Editing a minibinder against a Mesorhizobium tetratricopeptide repeat protein

The target was a tetratricopeptide repeat protein from Mesorhizobium.

Target sequence: MLNSEFGPTSDAVLTKARDLADRGIALSPDQATAHRIQSLVRLNMREHEAAEHHLRIALELNPGDADCIEQMGHLLTMRCRPLDALAWLARAIRINPLHPHWYQYDRALALYMLGEYRTAAEALELATRPRPWIRTRLAACYAQLGEMQAARRQTALISADGSNFSPLDHARTGIPFENASDAEHLADGVSLALG

Starting binder sequence: MLRVWEIEDKDGKKLPILSFYNPYREAIFIMVLDEDGEVYYYEIRIDDDDVKAKPLNNSSVNFEVELEVDDDGKKKVYHIDVDGNKITVKR

In silico complex, binder last:
Amino acid sequence: MLNSEFGPTSDAVLTKARDLADRGIALSPDQATAHRIQSLVRLNMREHEAAEHHLRIALELNPGDADCIEQMGHLLTMRCRPLDALAWLARAIRINPLHPHWYQYDRALALYMLGEYRTAAEALELATRPRPWIRTRLAACYAQLGEMQAARRQTALISADGSNFSPLDHARTGIPFENASDAEHLADGVSLALG
Amino acid sequence: MLRVWEIEDKDGKKLPILSFYNPYREAIFIMVLDEDGEVYYYEIRIDDDDVKAKPLNNSSVNFEVELEVDDDGKKKVYHIDVDGNKITVKR
């Protein structure tokens, strides 16, 4: 019999997810994957210190895993440490030179938080068929650079996609930033792009 | 997007499931807890018309699940059949 459930994420669901991930660790404490999954769960709960703790355990268990190293870079961006994040992302890219483009998209967010908007845009421009969230971050980069025609081209393409995607909700609540000022930094760029 | 639910395997055994959809990587992670003390992990990568799925450790469970995800404001449903280490995904 097939069972499936679709619903919003609530505090009760997040608590159950944490408890399941803890049971996974208890059953397989030497599996880096168990700690990596707990790190993701804790980040979604906005428990950034716990997320970093488990990810460091995952890296102790499997130190050469480029995807794990990259995940640390993403987490450090979430923790308002974008310069440290760039060092981790550079290491992951060096280990996996054929890396997926989302390594570059995570690098772009760290660059954006440092105010390196041109370099952030160049990393996002690697997308051949940009998803609305990529276009949102591109638009923010262009707006922060004062390139308003380029910014509005991106927001127009988001609207033309026919999705219910909200660029401002992406920036304000869609990214698990530890500090609200980082979400505001991205939302300010998005607001400029929207006019 | 985290989800927690429970499914039945093909023998009627209840299996708690944690799933996580990461739209920024276009990937679904699934953790299945077997009450006999085993845990199984799966990764499903979504690339437009090509969906690839793999176990992240050895798997001996058999189940089917439908996953609904919010993909850029559009709801998509994936039918996933797991037969040990063989995983089939349909849209």

All structures here were computed, so every effect on binding is a prediction rather than a measurement.

Round 1 paired p.Leu2Ile with p.Arg3Met, and predicted affinity held steady. Like the leucine, binder Ile2 lay against target Val41 and Asn44, and it also reached Leu14. Binder Met3 only grazed the target, giving up the arginine's hydrogen bond to the backbone of target Glu5 and its packing on Phe6. The starting design remained the running best.

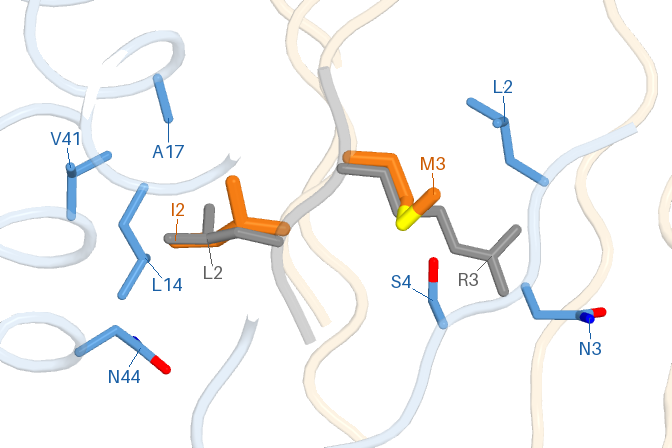
Edits p.Leu2Ile and p.Arg3Met near target Leu14, Val41 and Asn44, with old side chains gray, new ones orange and target residues blue. Dashes in these pictures mark polar contacts in a single prediction; only those that persist from model to model count as bonds in the text.

Round 2 introduced p.Glu64Pro, which was far inferior by the score and was dropped. Neither residue did more than brush the target's N-terminus, so direct contacts explain little. Proline lacks a backbone amide hydrogen and may have disturbed the binder's sixth strand, where neighboring Glu66 lost contact with target Leu2.

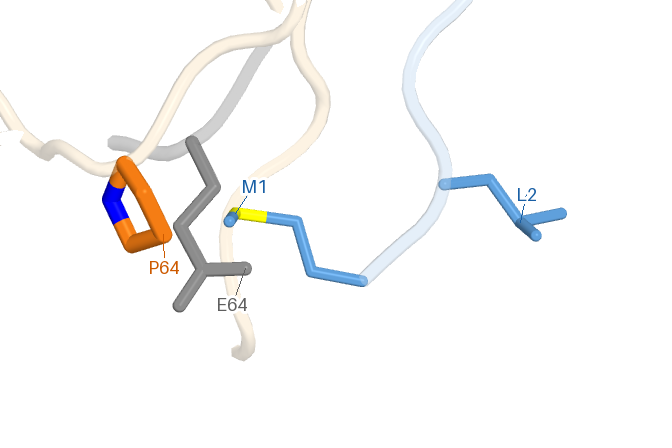
Edit p.Glu64Pro with target Met1 and Leu2.

In round 3, p.Met31Leu and p.Gly37Met left predicted affinity about the same. Binder Met31, in the third strand, had rested on target Leu20 and Ala21, which the shorter leucine scarcely reached. Binder Met37 found no lasting partner, and the pose shifted. Neither edit was kept.

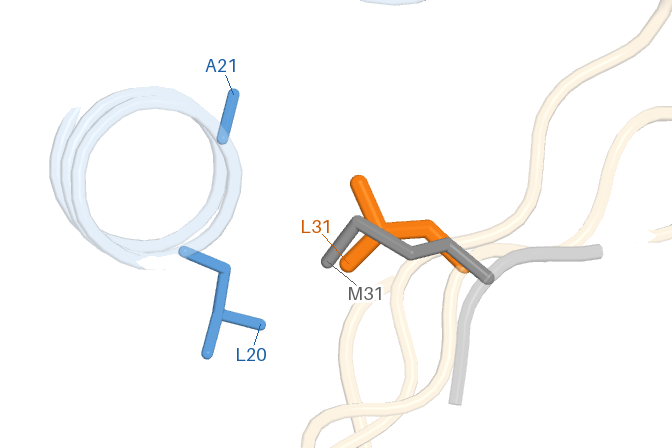
Edit p.Met31Leu beside target Leu20 and Ala21.

Round 4 combined p.Glu26Asn and p.Glu68Gly, and predicted affinity fell steeply. Binder Glu26 had formed a salt bridge with target Arg131, and binder Glu68 had leaned on target Phe6. The variant could not be placed reliably, so its contacts were unknown. Glycine may have loosened the sixth strand, but the edits were not separated, and both were discarded.

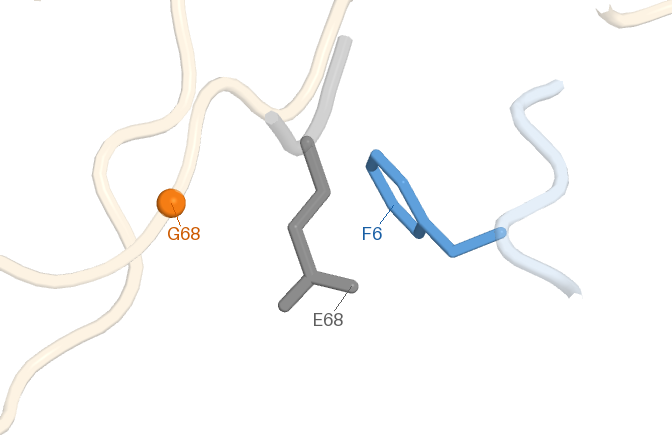
Edit p.Glu68Gly near target Phe6, with the variant overlaid on the earlier design's pose.

With p.Phe29Leu and p.Val39Gln, round 5 was far inferior by the score. Binder Leu29 retained the phenylalanine's contact with target Ile37. Binder Gln39, in the fourth strand, traded valine's packing on target Leu27 for hydrogen bonds to Ser28 and the Gly24 backbone. The pose moved, and binder Asp72 lost its hydrogen bond to target Ser163. The new polar contacts apparently did not compensate, and the pair was dropped.

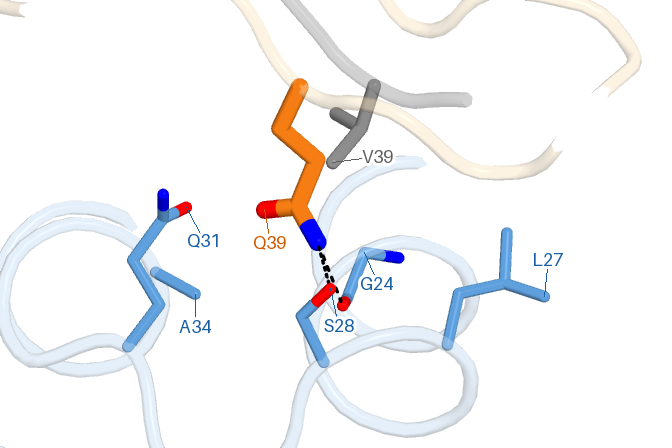
Edit p.Val39Gln among target Gly24, Leu27 and Ser28.

Round 6 tested p.Tyr41Leu, which scored level with the running best. Binder Leu41 still covered target Thr33 and Ala34 but missed Ile37, which the tyrosine had reached. The aromatic ring therefore seemed dispensable, although tyrosine was retained.

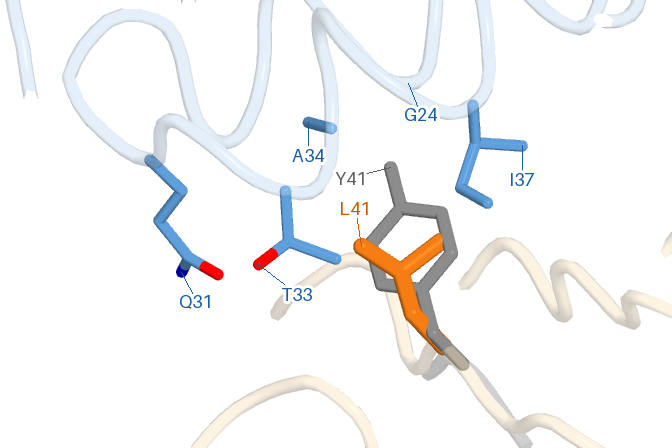
Edit p.Tyr41Leu facing target Thr33, Ala34 and Ile37.

Round 7 brought p.Pro16Glu and p.Leu33Ile, and predicted affinity rose. In the second strand, binder Glu16 preserved proline's contact with target Leu20 and added a salt bridge to Arg23. Binder Ile33 kept leucine's packing on target Arg23 and Leu27 and extended it to Leu20. Charge pairing and strand-friendly branching were both plausible contributors, though neither was tested alone. This became the running best.

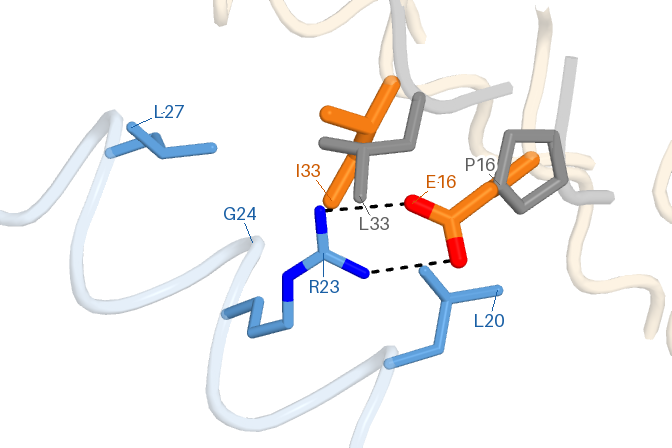
Edits p.Pro16Glu and p.Leu33Ile around target Leu20, Arg23 and Leu27.

In round 8, p.Leu18Trp and p.Leu56Phe made predicted affinity fall. Binder Leu18 had fitted against target Ala17, Leu20 and Ala21, whereas tryptophan held only Leu20. Binder Phe56, in a loop, settled on target Thr33, which leucine had merely skimmed. The pose shifted and binder Val4 left target Lys16 and Ala17, suggesting too much bulk against this helix. Both leucines stayed.

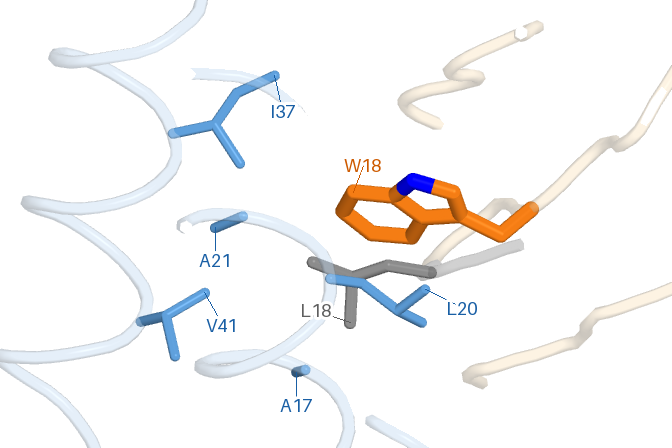
Edit p.Leu18Trp beside target Ala17, Leu20 and Ala21.

Round 9 made the edit p.Val65Ile, with no real change in predicted affinity. Neither side chain at this sixth-strand binder position touched the target consistently, so the extra carbon presumably had nothing to offer the interface. Valine stayed.

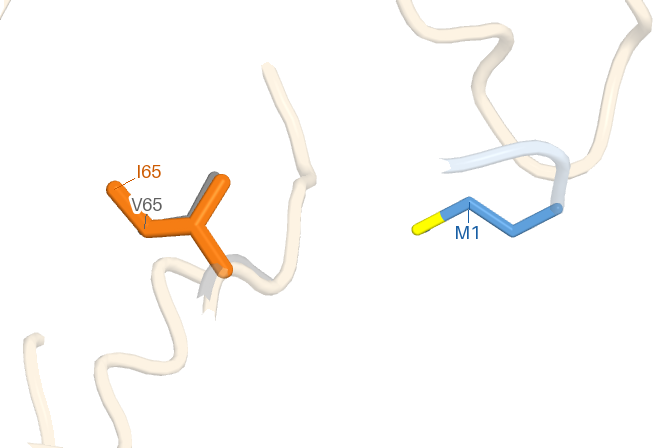
Edit p.Val65Ile with target Met1.

Round 10 joined p.Glu26Gln to p.Met31Leu and was on a par with the running best by the score. Binder Gln26 replaced the salt bridge to target Arg131 with a hydrogen bond, suggesting that a charge was not essential there. Binder Leu31 made only glancing contact, where methionine had lain on target Leu20 and Gly24. Neither edit was adopted.

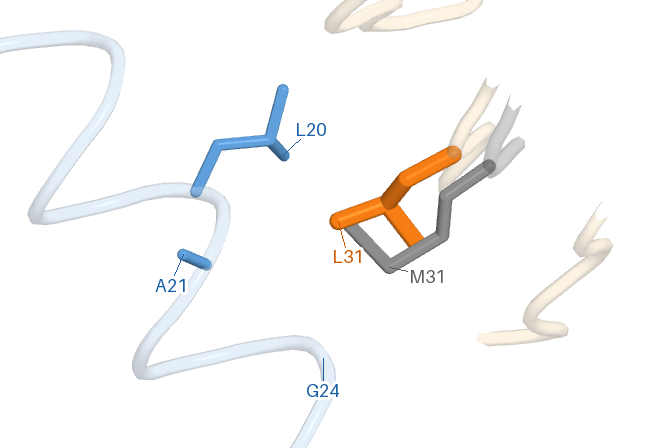
Edit p.Met31Leu near target Leu20, Ala21 and Gly24.

The edits in round 11 were p.Leu2Val and p.Phe29Asp, and the result was superior by the score. Binder position 2 moved from target Val41 to Leu14 and gained a backbone hydrogen bond to Thr9. Binder Phe29 had been lying on target Leu40, while aspartate touched Ile37 and formed a salt bridge with Arg36. An acid plausibly suited this basic edge of the hydrophobic patch, but the credit belonged to the pair, which entered the running best.

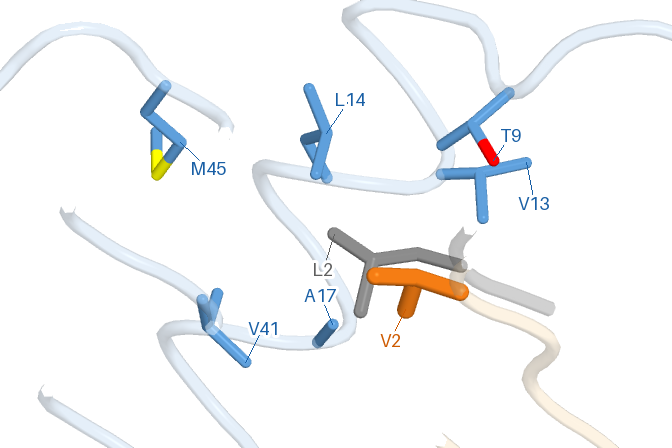
Edit p.Leu2Val near target Thr9, Leu14 and Val41.

Round 12 tried p.Arg3Glu with p.Met31Lys, and predicted affinity fell sharply. Binder Glu3 lost the arginine's contact with target Glu5, perhaps through repulsion between acids. Binder Lys31 hydrogen-bonded to the backbone of target Ala21 and touched Gly24, but gave up methionine's packing on Leu20 and Ala21. Burying a charge on that nonpolar surface was probably costly, although either edit could have contributed. Both were rejected.

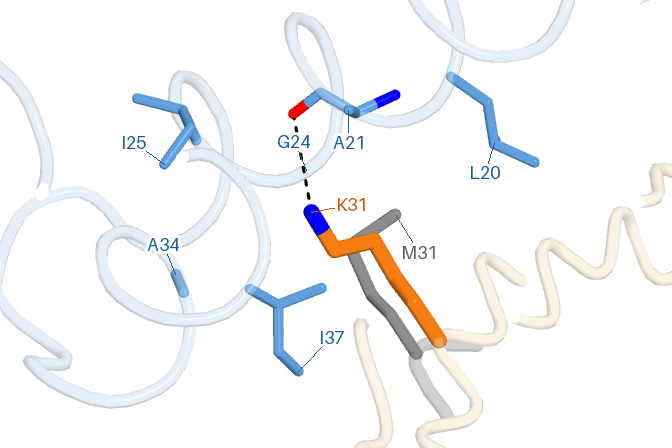
Edit p.Met31Lys among target Leu20, Ala21 and Gly24.

After p.Glu26Phe in round 13, predicted affinity was essentially unchanged. Binder Phe26 exchanged the salt bridge for packing against target Trp102, Tyr105, Arg131 and Trp133, while binder Pro23 lost its backbone hydrogen bond to target Arg131. Aromatic contact seemed to offset the lost polar bonds and no more. Glutamate stayed.

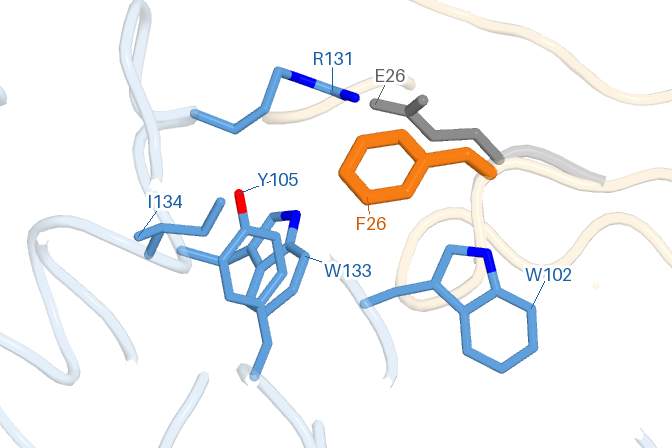
Edit p.Glu26Phe with target Trp102, Tyr105, Arg131 and Trp133.

Round 14 combined p.Arg3Ser and p.Glu68Tyr and roughly tied by the score. Binder Ser3 let go of target Glu5 and only grazed Asn3. Binder Tyr68 spread across target Ser4, Glu5 and Phe6, where glutamate had met Phe6 alone. Broader coverage of this loop brought no net benefit, and neither edit was carried forward.

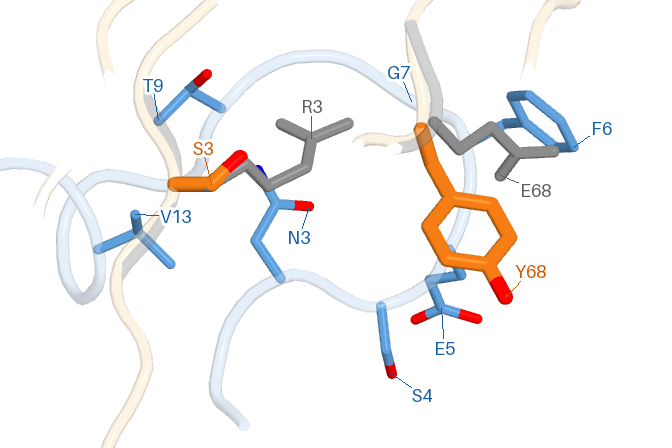
Edits p.Arg3Ser and p.Glu68Tyr along target Asn3, Ser4, Glu5 and Phe6.

Round 15 introduced p.Ser19Ala, and predicted affinity rose. Neither residue at this second-strand position had a stable target contact, so any effect was probably indirect, perhaps through the binder's own packing. Elsewhere, binder Val2 gained target Ala17, and binder Met31 gained Ala34 while leaving Leu20. The alanine joined the running best.

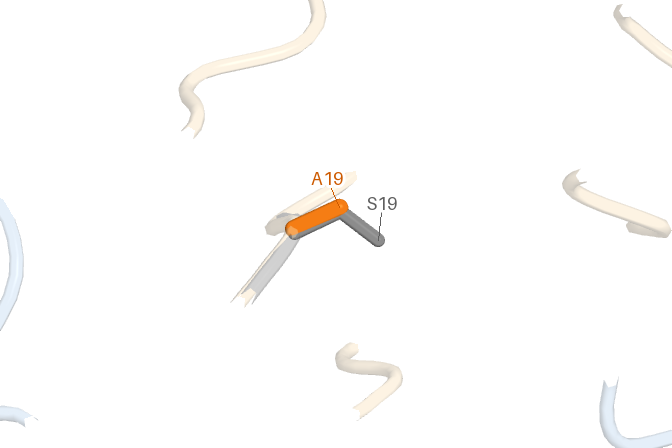
Edit p.Ser19Ala, with no target residue near enough to be drawn.

Round 16 tested p.Met31Leu alone, and the score barely moved. Binder Met31 had spanned target Ala21, Gly24, Ala34 and Ile37, whereas leucine kept only Ile37. As in the earlier paired rounds, a shorter hydrophobic side chain was tolerated without advantage, and methionine stayed.

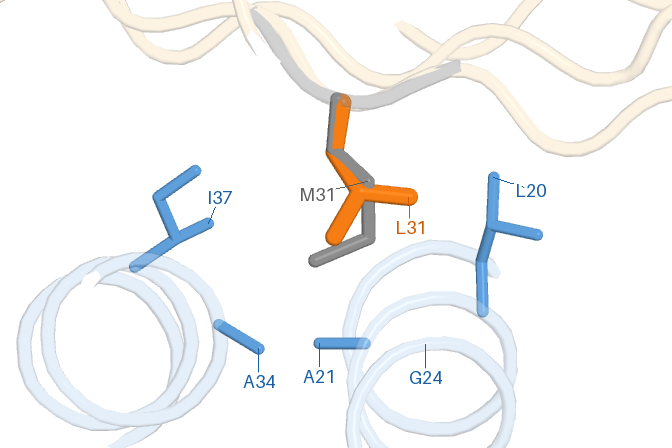
Edit p.Met31Leu facing target Ala21, Gly24, Ala34 and Ile37.

The best design overall came from round 15 and carried p.Leu2Val, p.Pro16Glu, p.Ser19Ala, p.Phe29Asp and p.Leu33Ile. It was far superior to the start by the score, with a confidently predicted interface.

Final binder sequence: MVRVWEIEDKDGKKLEILAFYNPYREAIDIMVIDEDGEVYYYEIRIDDDDVKAKPLNNSSVNFEVELEVDDDGKKKVYHIDVDGNKITVKR

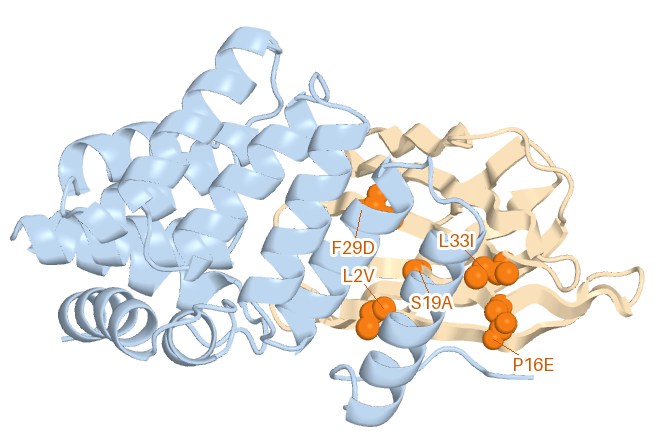
The whole final complex, with the target pale blue, the binder pale orange and side chains that differ from the start as orange spheres.

The predictions favored a largely nonpolar binder sheet over the target's helical surface around Ala17, Leu20, Gly24, Leu27, Ala34 and Ile37. Binder Val2, Val4, Leu18, Met31, Ile33 and Val39 supplied moderately sized hydrophobic side chains, flanked by Phe20 and Tyr41, with leucine tolerated at 31 and 41. Alanine was preferred to serine at 19. At the rim, the favored designs had acids at binder positions 16 and 29, facing target Arg23 and Arg36, though each arrived with another edit.

Binder Tyr24 against target Trp133 and His170, Arg25 against Glu70, and Asp71 and Asp72 against Arg131 completed the modeled interface, but were never varied. Binder position 26, also facing target Arg131, accepted glutamate, glutamine or phenylalanine.

The predictions argued against proline at binder position 64. Less specifically, they disfavored the pairs that put tryptophan at 18 with phenylalanine at 56, lysine at 31 with glutamate at 3, glutamine at 39 with leucine at 29, and glycine at 68 with asparagine at 26. Overall, they favored intact strands, a compact hydrophobic center and complementary charges at its edge.